Nanobody variants against a YhcH/YjgK/YiaL family protein

Target, a YhcH/YjgK/YiaL family protein from the Terrabacteria group: MIIDKMDNILLYKSMVTNLEAGLNAIKQLEVFEEGKYTFEGGFYMIQKGETKSLEEGTFEAHRKYIDIQIVVDGSEEVAWSDIKDLTTVIEYDDTKDAERFEGDKSHNILVSKDMFYIAFPHDAHRATGHTKEKHSYTKIVMKLPVEA

Starting nanobody, numbered sequentially along the chain: QVQLVESGGGSVQAGGSLRLSCAASGTIRSIEAIGWFRQAPGKEREGVAALRIYGGGTYYADSVKGRFTVSLDNAKNTVYLQMNSLKPEDTALYYCAAAASSEISYFEASDYDYWGQGTQVTVSA

A model of the two together, with the target as the first chain:
């Protein structure tokens, strides 16, 4: 899983299909209204909420889309694991493009304003968590296609 | 596994009110959102209202905005749909659904993992 500051995101252009199209689609946003938005080459969602204890909830991973999450306000903690180290609890569903897992959440990191992470198909993630105290977030969840 | 049981459906005259309940049990700590969907005979299932469990965000379809209110009772693990100013076009089988992912579109039925069996709402003219 890649975690970095937005100023560095173009370093990963060769690894992520349609990355520039995705960045251009969000570049003109002045207001972050919750919803799902499509563009030529992918889609994104804008989400707001409060964090949940990382010990609760499940990991997820995707097979059709690379998952790019950009924190535009506030913060969240994300747990990471390779899918090979986890136990499947909901089998992959191609209509959701998601498989869900349980396992160890000890690998986790705070993702703050102007940071992003990129989850490839092997990167299971449990987003929107906290290890200490609840905090709020506004984020963009961008989905870009995995090359066939 | 998460189990969802709807209740509170029934018959009411236009302009009336009903309160639907969705009681959740099982591994409910894995749930990130609850959505209400409805399906009238011969029509596609449509999203009506949704609630983000953490942070309290609520979302409404344009057809029910200002008339319906979704709320959560954490102590009872129950989500409510308060339906006011009911119209005959609100007649449908109402489902609650739960999503284990935070990466969802609130009115996209395919994004929800667990479903109740539904409760009938009938609104007479």
């Amino acid at each position: 899983m890649i975690i970095d500051k937005m100023d560095n995101i173009l370093l990963y252009k060769s690894m992520v299909t349609n990355l520039e199209a995705g960045l251009n689609a969000i570049k003109q946003l002045e207001v972050f209204e919750e919803g799902k938005y499509t563009f030529e080459g992918g889609f994104y969602m804008i989400q707001k909420g409060e964090t949940k204890s990382l010990e609760e909830g499940t990991f997820e991973a995707h097979r059709k889309y690379i998952d790019i999450q950009i924190v535009v306000d506030g913060s969240e903690e994300v747990a990471w694991s390779d899918i090979k180290d986890l136990t499947t609890v909901i089998e992959y569903d191609d209509t959701k493009d998601a498989e869900r897992f349980e396992g160890d959440k000890s690998h986790n990191i705070l993702v703050s304003k102007d940071m992003f992470y990129i989850a490839f198909p092997h990167d299971a993630h449990r987003a929107t968590g906290h290890t200490k105290e609840k905090h709020s977030y506004t984020k963009i969840v961008m989905k870009l296609p995995v090359e066939a | 596994q998460v189990q969802l049981v709807e209740s509170g459906g029934g018959s009411v005259q236009a302009g009336g009110s009903l309160r639907l309940s969705c009681a959740a049990s099982g591994t409910i700590r894995s749930i990130e959102a609850i959505g209400w969907f409805r399906q009238a005979p011969g029509k596609e299932r449509e999203g009506v209202a949704a609630l983000r469990i953490y942070g309290g965000g609520t979302y409404y379809a344009d057809s029910v905005k200002g008339r319906f209110t979704v709320s959560l009772d954490n102590a009872k693990n129950t989500v409510y749909l308060q339906m006011n100013s009911l119209k005959p076009e609100d007649t449908a089988l109402y489902y609650c659904a739960a999503a284990a992912s935070s990466e969802i579109s609130y009115f996209e039925a395919s994004d929800y993992d667990y479903w109740g069996q539904g409760t009938q709402v009938t609104v007479s003219a």

Nothing was measured experimentally; all structures and binding effects are computational predictions.

Variant 1. Arg29Glu, Glu32Ala and Ser101Arg greatly underperformed the starting sequence in silico. No reliable complex emerged. Originally, Arg29 touched target Lys52 and Glu56, Glu32 formed salt bridges with target Lys52 and Arg126, and Ser101 hydrogen-bonded to target Glu60. Lost charge pairing and added bulk at 101 were possible causes. The starting design remained the parent sequence.

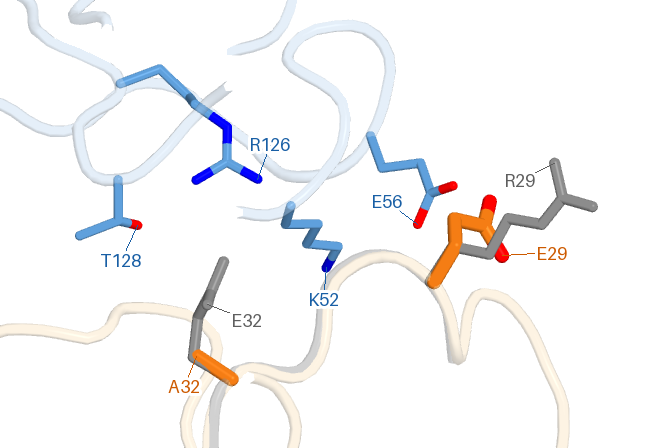
Arg29Glu and Glu32Ala laid onto the earlier pose near target Lys52, Glu56 and Arg126, with old side chains gray, new ones orange and target residues blue. Each close-up shows one of several predicted models, with close polar atoms joined by dashes; a bond that most other predictions lack is treated as absent in the text.

Variant 2. Arg29Ser, Ser102Asn and Ser110Gln matched the parent sequence in silico and were not kept. Ser29 preserved the backbone hydrogen bond to target Lys52 but lost contact with Glu56. Asn102 added a hydrogen bond to target Thr128, and binder Asp113 gained a salt bridge to target Lys96, without net benefit. Position 110 stayed peripheral.

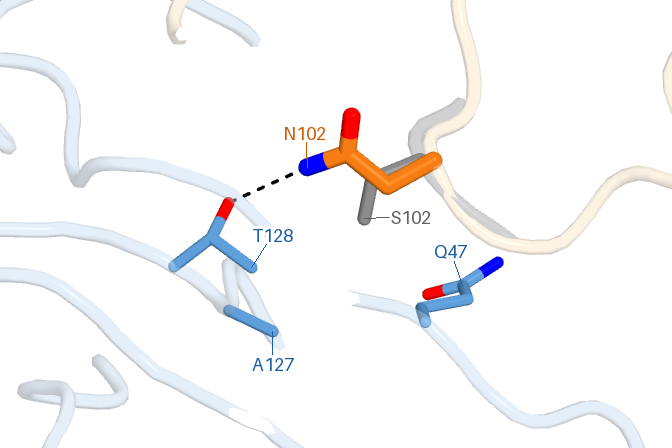
Ser102Asn beside target Gln47, Ala127 and Thr128.

Variant 3. With Arg52Gln, Ala100Leu and Ser101Asn, the nanobody outperformed the parent sequence in silico. Gln52 in CDR2 still hydrogen-bonded to target Tyr137 but no longer to the Lys48 backbone. In CDR3, Leu100 reached target Ile90, while Asn101 gave up the bond to target Glu60. The pose shifted, and binder Glu32 exchanged its salt bridge to target Lys52 for one to Arg100. The new hydrophobic contact may have helped. All three edits were carried forward.

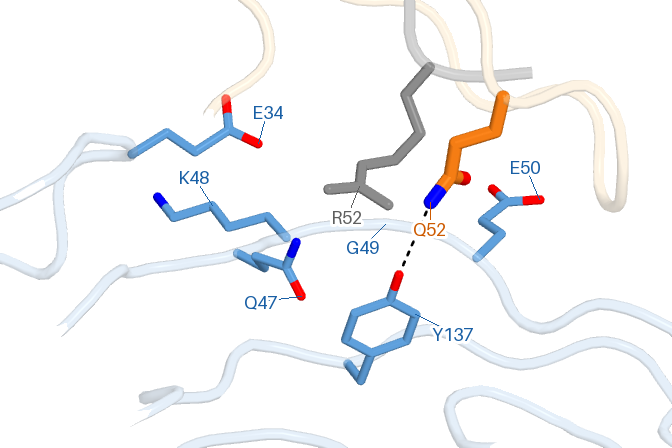
Arg52Gln near target Lys48, Glu50 and Tyr137.

Variant 4. Gly55Ser and Ser102Asp underperformed the parent sequence by a wide margin in silico and were dropped. The backbone of Gly55 had hydrogen-bonded to target Lys134, and Ser102 had bonded to target Gln47 and Glu60. The variant could not be placed with confidence, and the old contacts did not establish why.

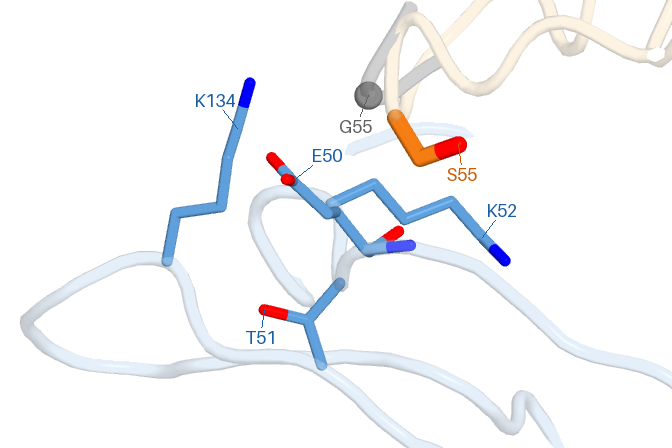
Gly55Ser laid onto the earlier pose near target Glu50, Lys52 and Lys134.

Variant 5. Leu100Asp, Asn101Asp and Asp111Asn heavily underperformed in silico, leaving the parent sequence unchanged. No dependable binding geometry was found. The edits removed the leucine that rested on target Ile90, put a charge at the loosely engaged position 101, and neutralized the salt-bridge partner of target Lys36. Any of these could have contributed.

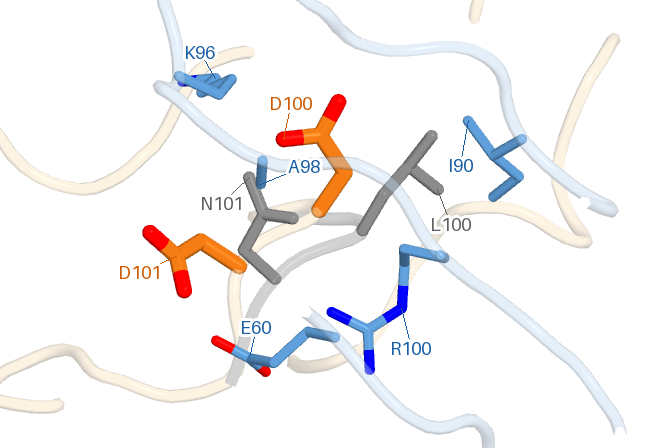
Leu100Asp and Asn101Asp near target Glu60, Ile90 and Arg100.

Variant 6. Leu100Asp paired with Asn101Trp underperformed the parent sequence in silico and was discarded. Asp100 traded the Ile90 contact for a salt bridge to target Arg100, which lost its pairing with binder Glu32. Trp101 lay against target Lys96, Ala98 and Arg100. These gains apparently did not repay the lost packing and charge pair.

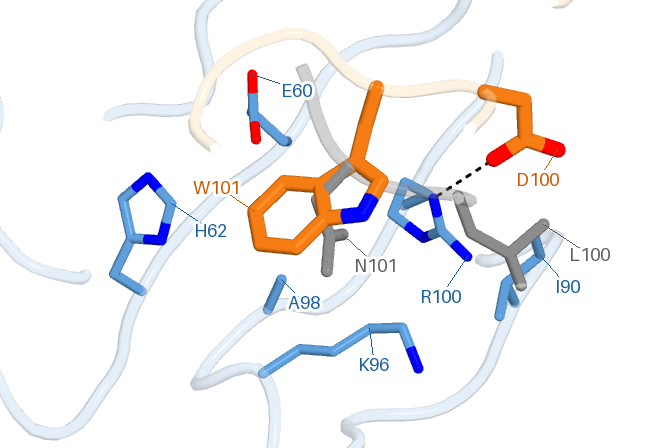
Asn101Trp and Leu100Asp near target Ile90, Lys96, Ala98 and Arg100.

Variant 7. Ser30Leu and Ser102Asp outperformed in silico, giving a new parent sequence. In CDR1, Ser30 had only grazed target Ile90, whereas Leu30 packed against it. Asp102 kept the backbone bond to target Gln47 and gained a salt bridge to Lys52, although it sat near the like-charged Glu60. Both edits plausibly helped, and Asp102 was evidently not harmful in every setting.

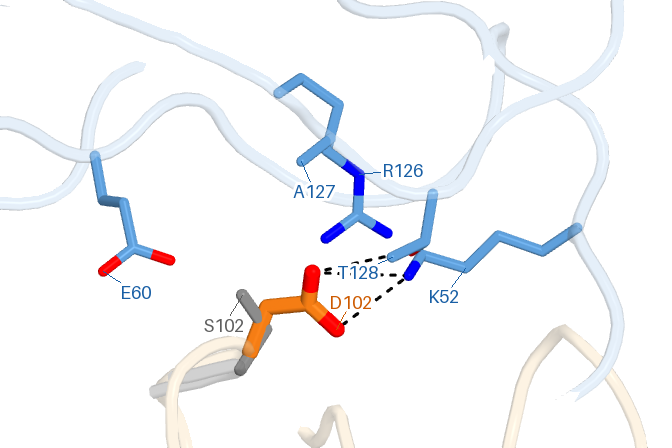
Ser102Asp near target Lys52, Glu60 and Arg126.

Variant 8. Tyr59Trp and Tyr112Asn performed on a par with the parent sequence in silico and were not adopted. Tyr59 had packed against target Glu34 and bonded to the Lys48 backbone; Trp59 instead hydrogen-bonded to Glu34. Asn112 gained a backbone bond to target Lys96, while binder Asp111 lost its salt bridge to Lys36. Gains and losses seemed to cancel.

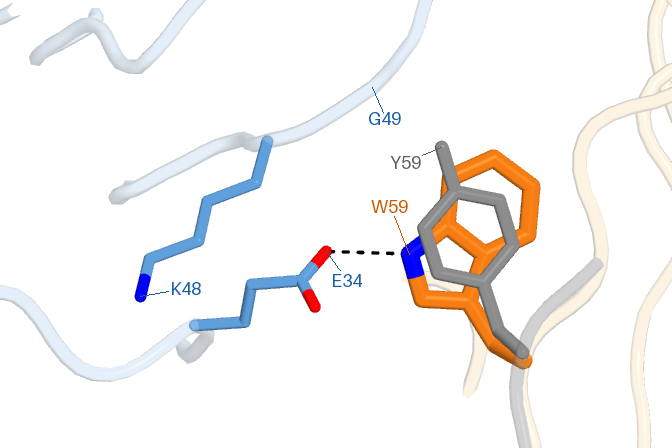
Tyr59Trp beside target Glu34, Lys48 and Gly49.

Variant 9. Gly55Ser with Glu103Gly severely underperformed in silico, so the parent sequence stood. No credible complex was obtained. Despite nearby target Glu60 and Asp67, binder Glu103 had hydrogen-bonded to target His62, Gln69 and His125, paired with Lys143 and packed against Val141. Removing that side chain was the likelier cause, though the edit at 55 prevented a clean assignment.

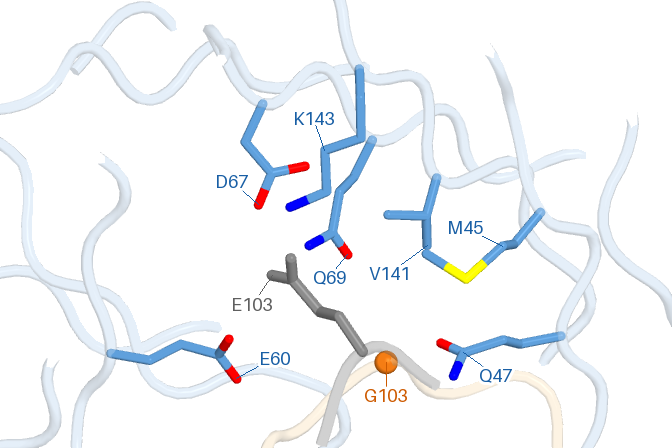
Glu103Gly laid onto the earlier pose near target Gln69, Val141 and Lys143.

Variant 10. Gly55Ser with Asn101Ser outperformed the parent sequence in silico, and both edits were kept. Ser55 retained the backbone bond to target Lys134 and added packing against Lys52. Position 101 switched its hydrogen bond from target Arg100 back to Glu60. Ser55 and Asp102 now coexisted, so the result of variant 4 presumably depended on the surrounding sequence.

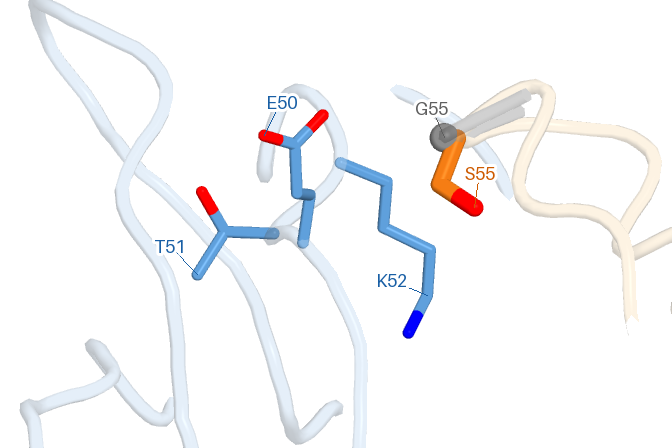
Gly55Ser beside target Glu50, Thr51 and Lys52.

Variant 11. Tyr54Asn and Leu100Trp markedly underperformed the parent sequence in silico and were set aside. Tyr54 had covered target Lys52, Glu56 and Gly57, but Asn54 reached only Lys52. Trp100 still touched target Ile90 and also packed against Arg100, while binder Asp102 lost its backbone bond to target Glu60. The missing aromatic surface or the extra bulk at 100 may have been responsible.

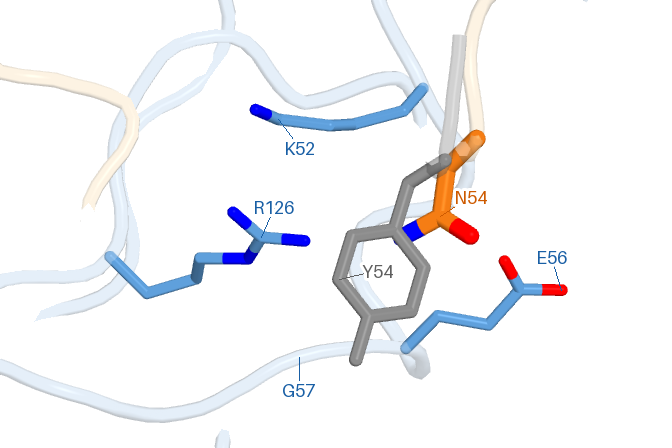
Tyr54Asn near target Lys52, Glu56 and Gly57.

Variant 12. Combining Tyr54His with Tyr106Trp gave a variant that strongly underperformed in silico, and the parent sequence was retained. His54 hydrogen-bonded to target Glu56 but missed Gly57. Trp106 bonded to target Glu34 and the Lys48 backbone, which Tyr106 had not done, and binder Tyr59 lost both partners. The tryptophan may therefore have merely displaced existing contacts.

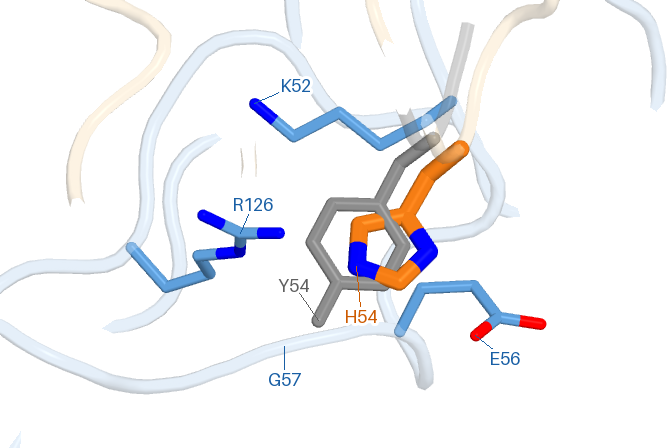
Tyr54His near target Lys52, Glu56 and Gly57.

Variant 13. Ser101Asp and Asp111Ser underperformed the parent sequence in silico and were not carried forward. Asp101 paired with target Arg100 instead of bonding to Glu60, an acid that would be expected to repel it. Ser111 exchanged the salt bridge to target Lys36 for a backbone bond to Lys96. Neither substitute contact appeared sufficient.

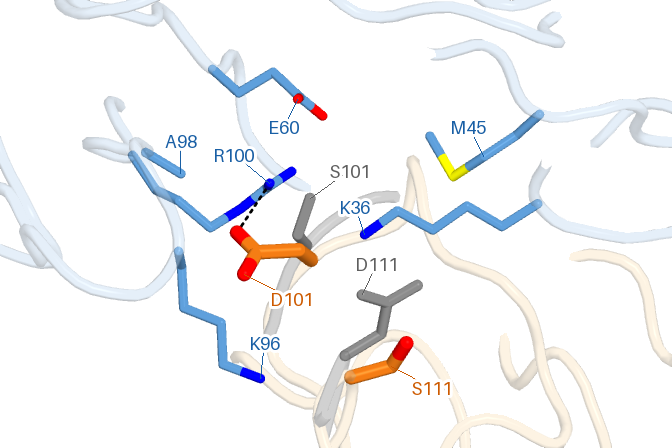
Ser101Asp and Asp111Ser near target Lys36, Glu60, Lys96 and Arg100.

Variant 14. Ser55Asp, Ser105Tyr and Asp111Ile substantially underperformed the parent sequence in silico and were rejected. Asp55 lost the packing on target Lys52 and the bond to Lys134, perhaps because target Glu50 repelled it. Tyr105 touched target Gly35 and Lys36 rather than Met45. Ile111 could not form the Lys36 salt bridge, which binder Glu108 took over.

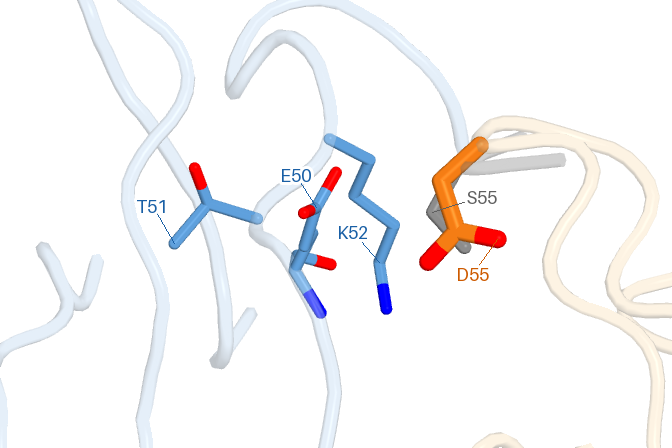
Ser55Asp beside target Glu50, Thr51 and Lys52.

Variant 15. Tyr112Trp and Asp113Ile were level with the parent sequence in silico and were not kept. Either aromatic at 112 only brushed target Lys96. Ile113 gave up the salt bridge to Lys96 but also removed a like-charge approach to target Asp93, a possibly even trade. Binder Asp102 lost its backbone bond to target Glu60 here too, so that loss alone was unlikely to explain the earlier declines.

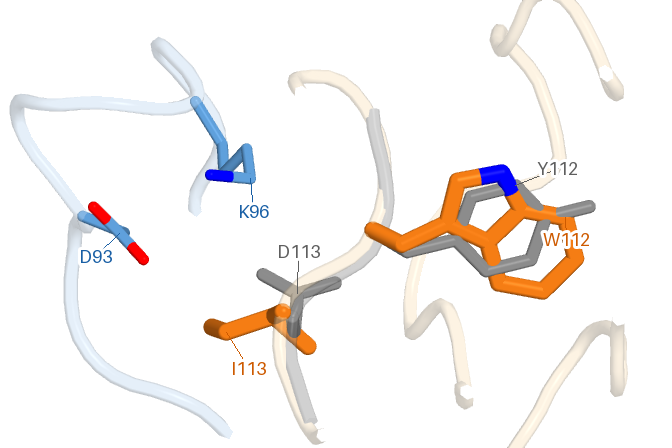
Asp113Ile and Tyr112Trp beside target Asp93 and Lys96.

Variant 16. The reversions Ser55Gly and Leu100Ala underperformed in silico, and the parent sequence stayed. Their backbone bonds to target Lys134 and Arg100 survived, but packing against target Lys52 and Ile90 disappeared. This suggested that at least one of the two side chains had been contributing.

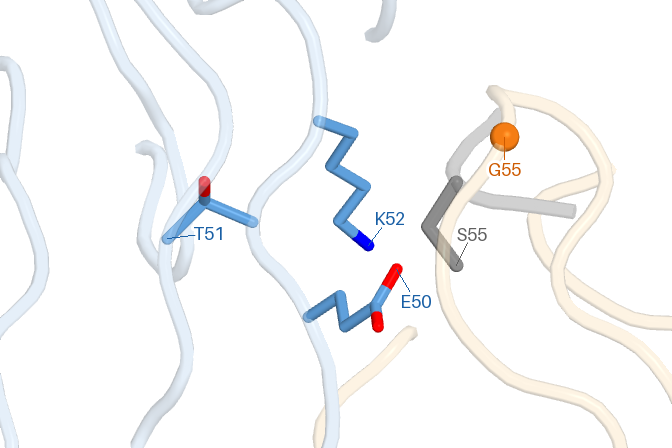
Ser55Gly beside target Glu50, Thr51 and Lys52.

Variant 17. Tyr54Asn, Ser101Tyr and Ser105Asn underperformed the parent sequence by a large margin in silico and were dropped. Asn54 touched target Lys52 and Glu56 but not Gly57. Tyr101 lay against target Lys96 and Arg100 without the Glu60 bond, and Asn105 left target Met45 for Gly35. The result fitted a preference for tyrosine at 54 and small residues at 101 and 105.

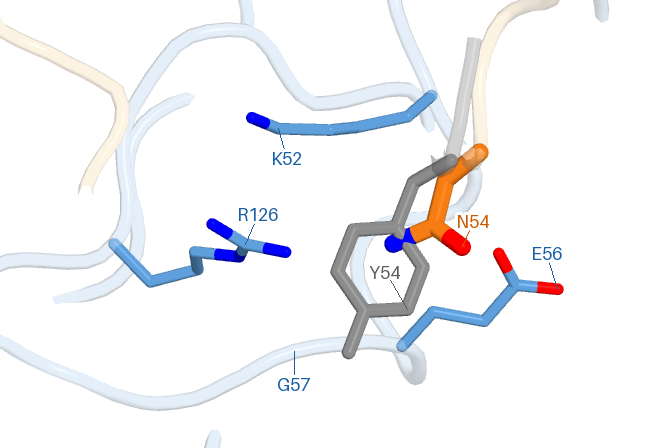
Tyr54Asn near target Lys52, Glu56 and Gly57.

Variant 10 was the best overall and greatly outperformed the starting sequence in silico, with a confidently predicted interface. Its net edits were Ser30Leu, Arg52Gln, Gly55Ser, Ala100Leu and Ser102Asp.

Final sequence: QVQLVESGGGSVQAGGSLRLSCAASGTIRLIEAIGWFRQAPGKEREGVAALQIYSGGTYYADSVKGRFTVSLDNAKNTVYLQMNSLKPEDTALYYCAAALSDEISYFEASDYDYWGQGTQVTVSA

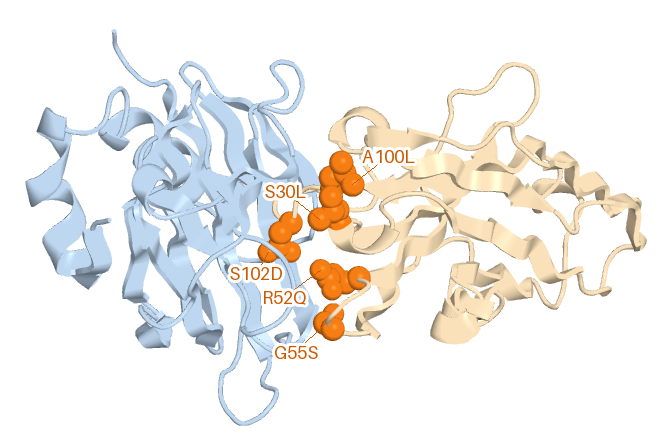
The final complex, with the target pale blue, the nanobody pale orange and side chains that differ from the start as orange spheres.

Because edits always came in groups, the preferences at single positions were inferences. The predictions favored an interface centered on CDR3, with binder Glu103 among target His62, Gln69, His125 and Lys143. Beside it, they favored small polar residues at 101 and 105, facing target Glu60 and Met45, and an aspartate at 102 to pair with target Lys52. Leucines at binder 30 and 100 suited the hydrophobic target Ile90. In CDR2, Tyr54 and Ser55 packed around target Lys52. Binder Glu32 complemented target Arg100 and Arg126, and Asp111 paired with target Lys36, although that bridge was not indispensable.

The predictions disfavored designs that removed binder Glu103, replaced Tyr54 with a smaller side chain, put an acid at 55, 100 or 101, or added bulk at 100, 101, 105 or 106. Positions 110, 112 and 113 appeared tolerant, and new polar contacts often brought no predicted gain when existing ones were lost.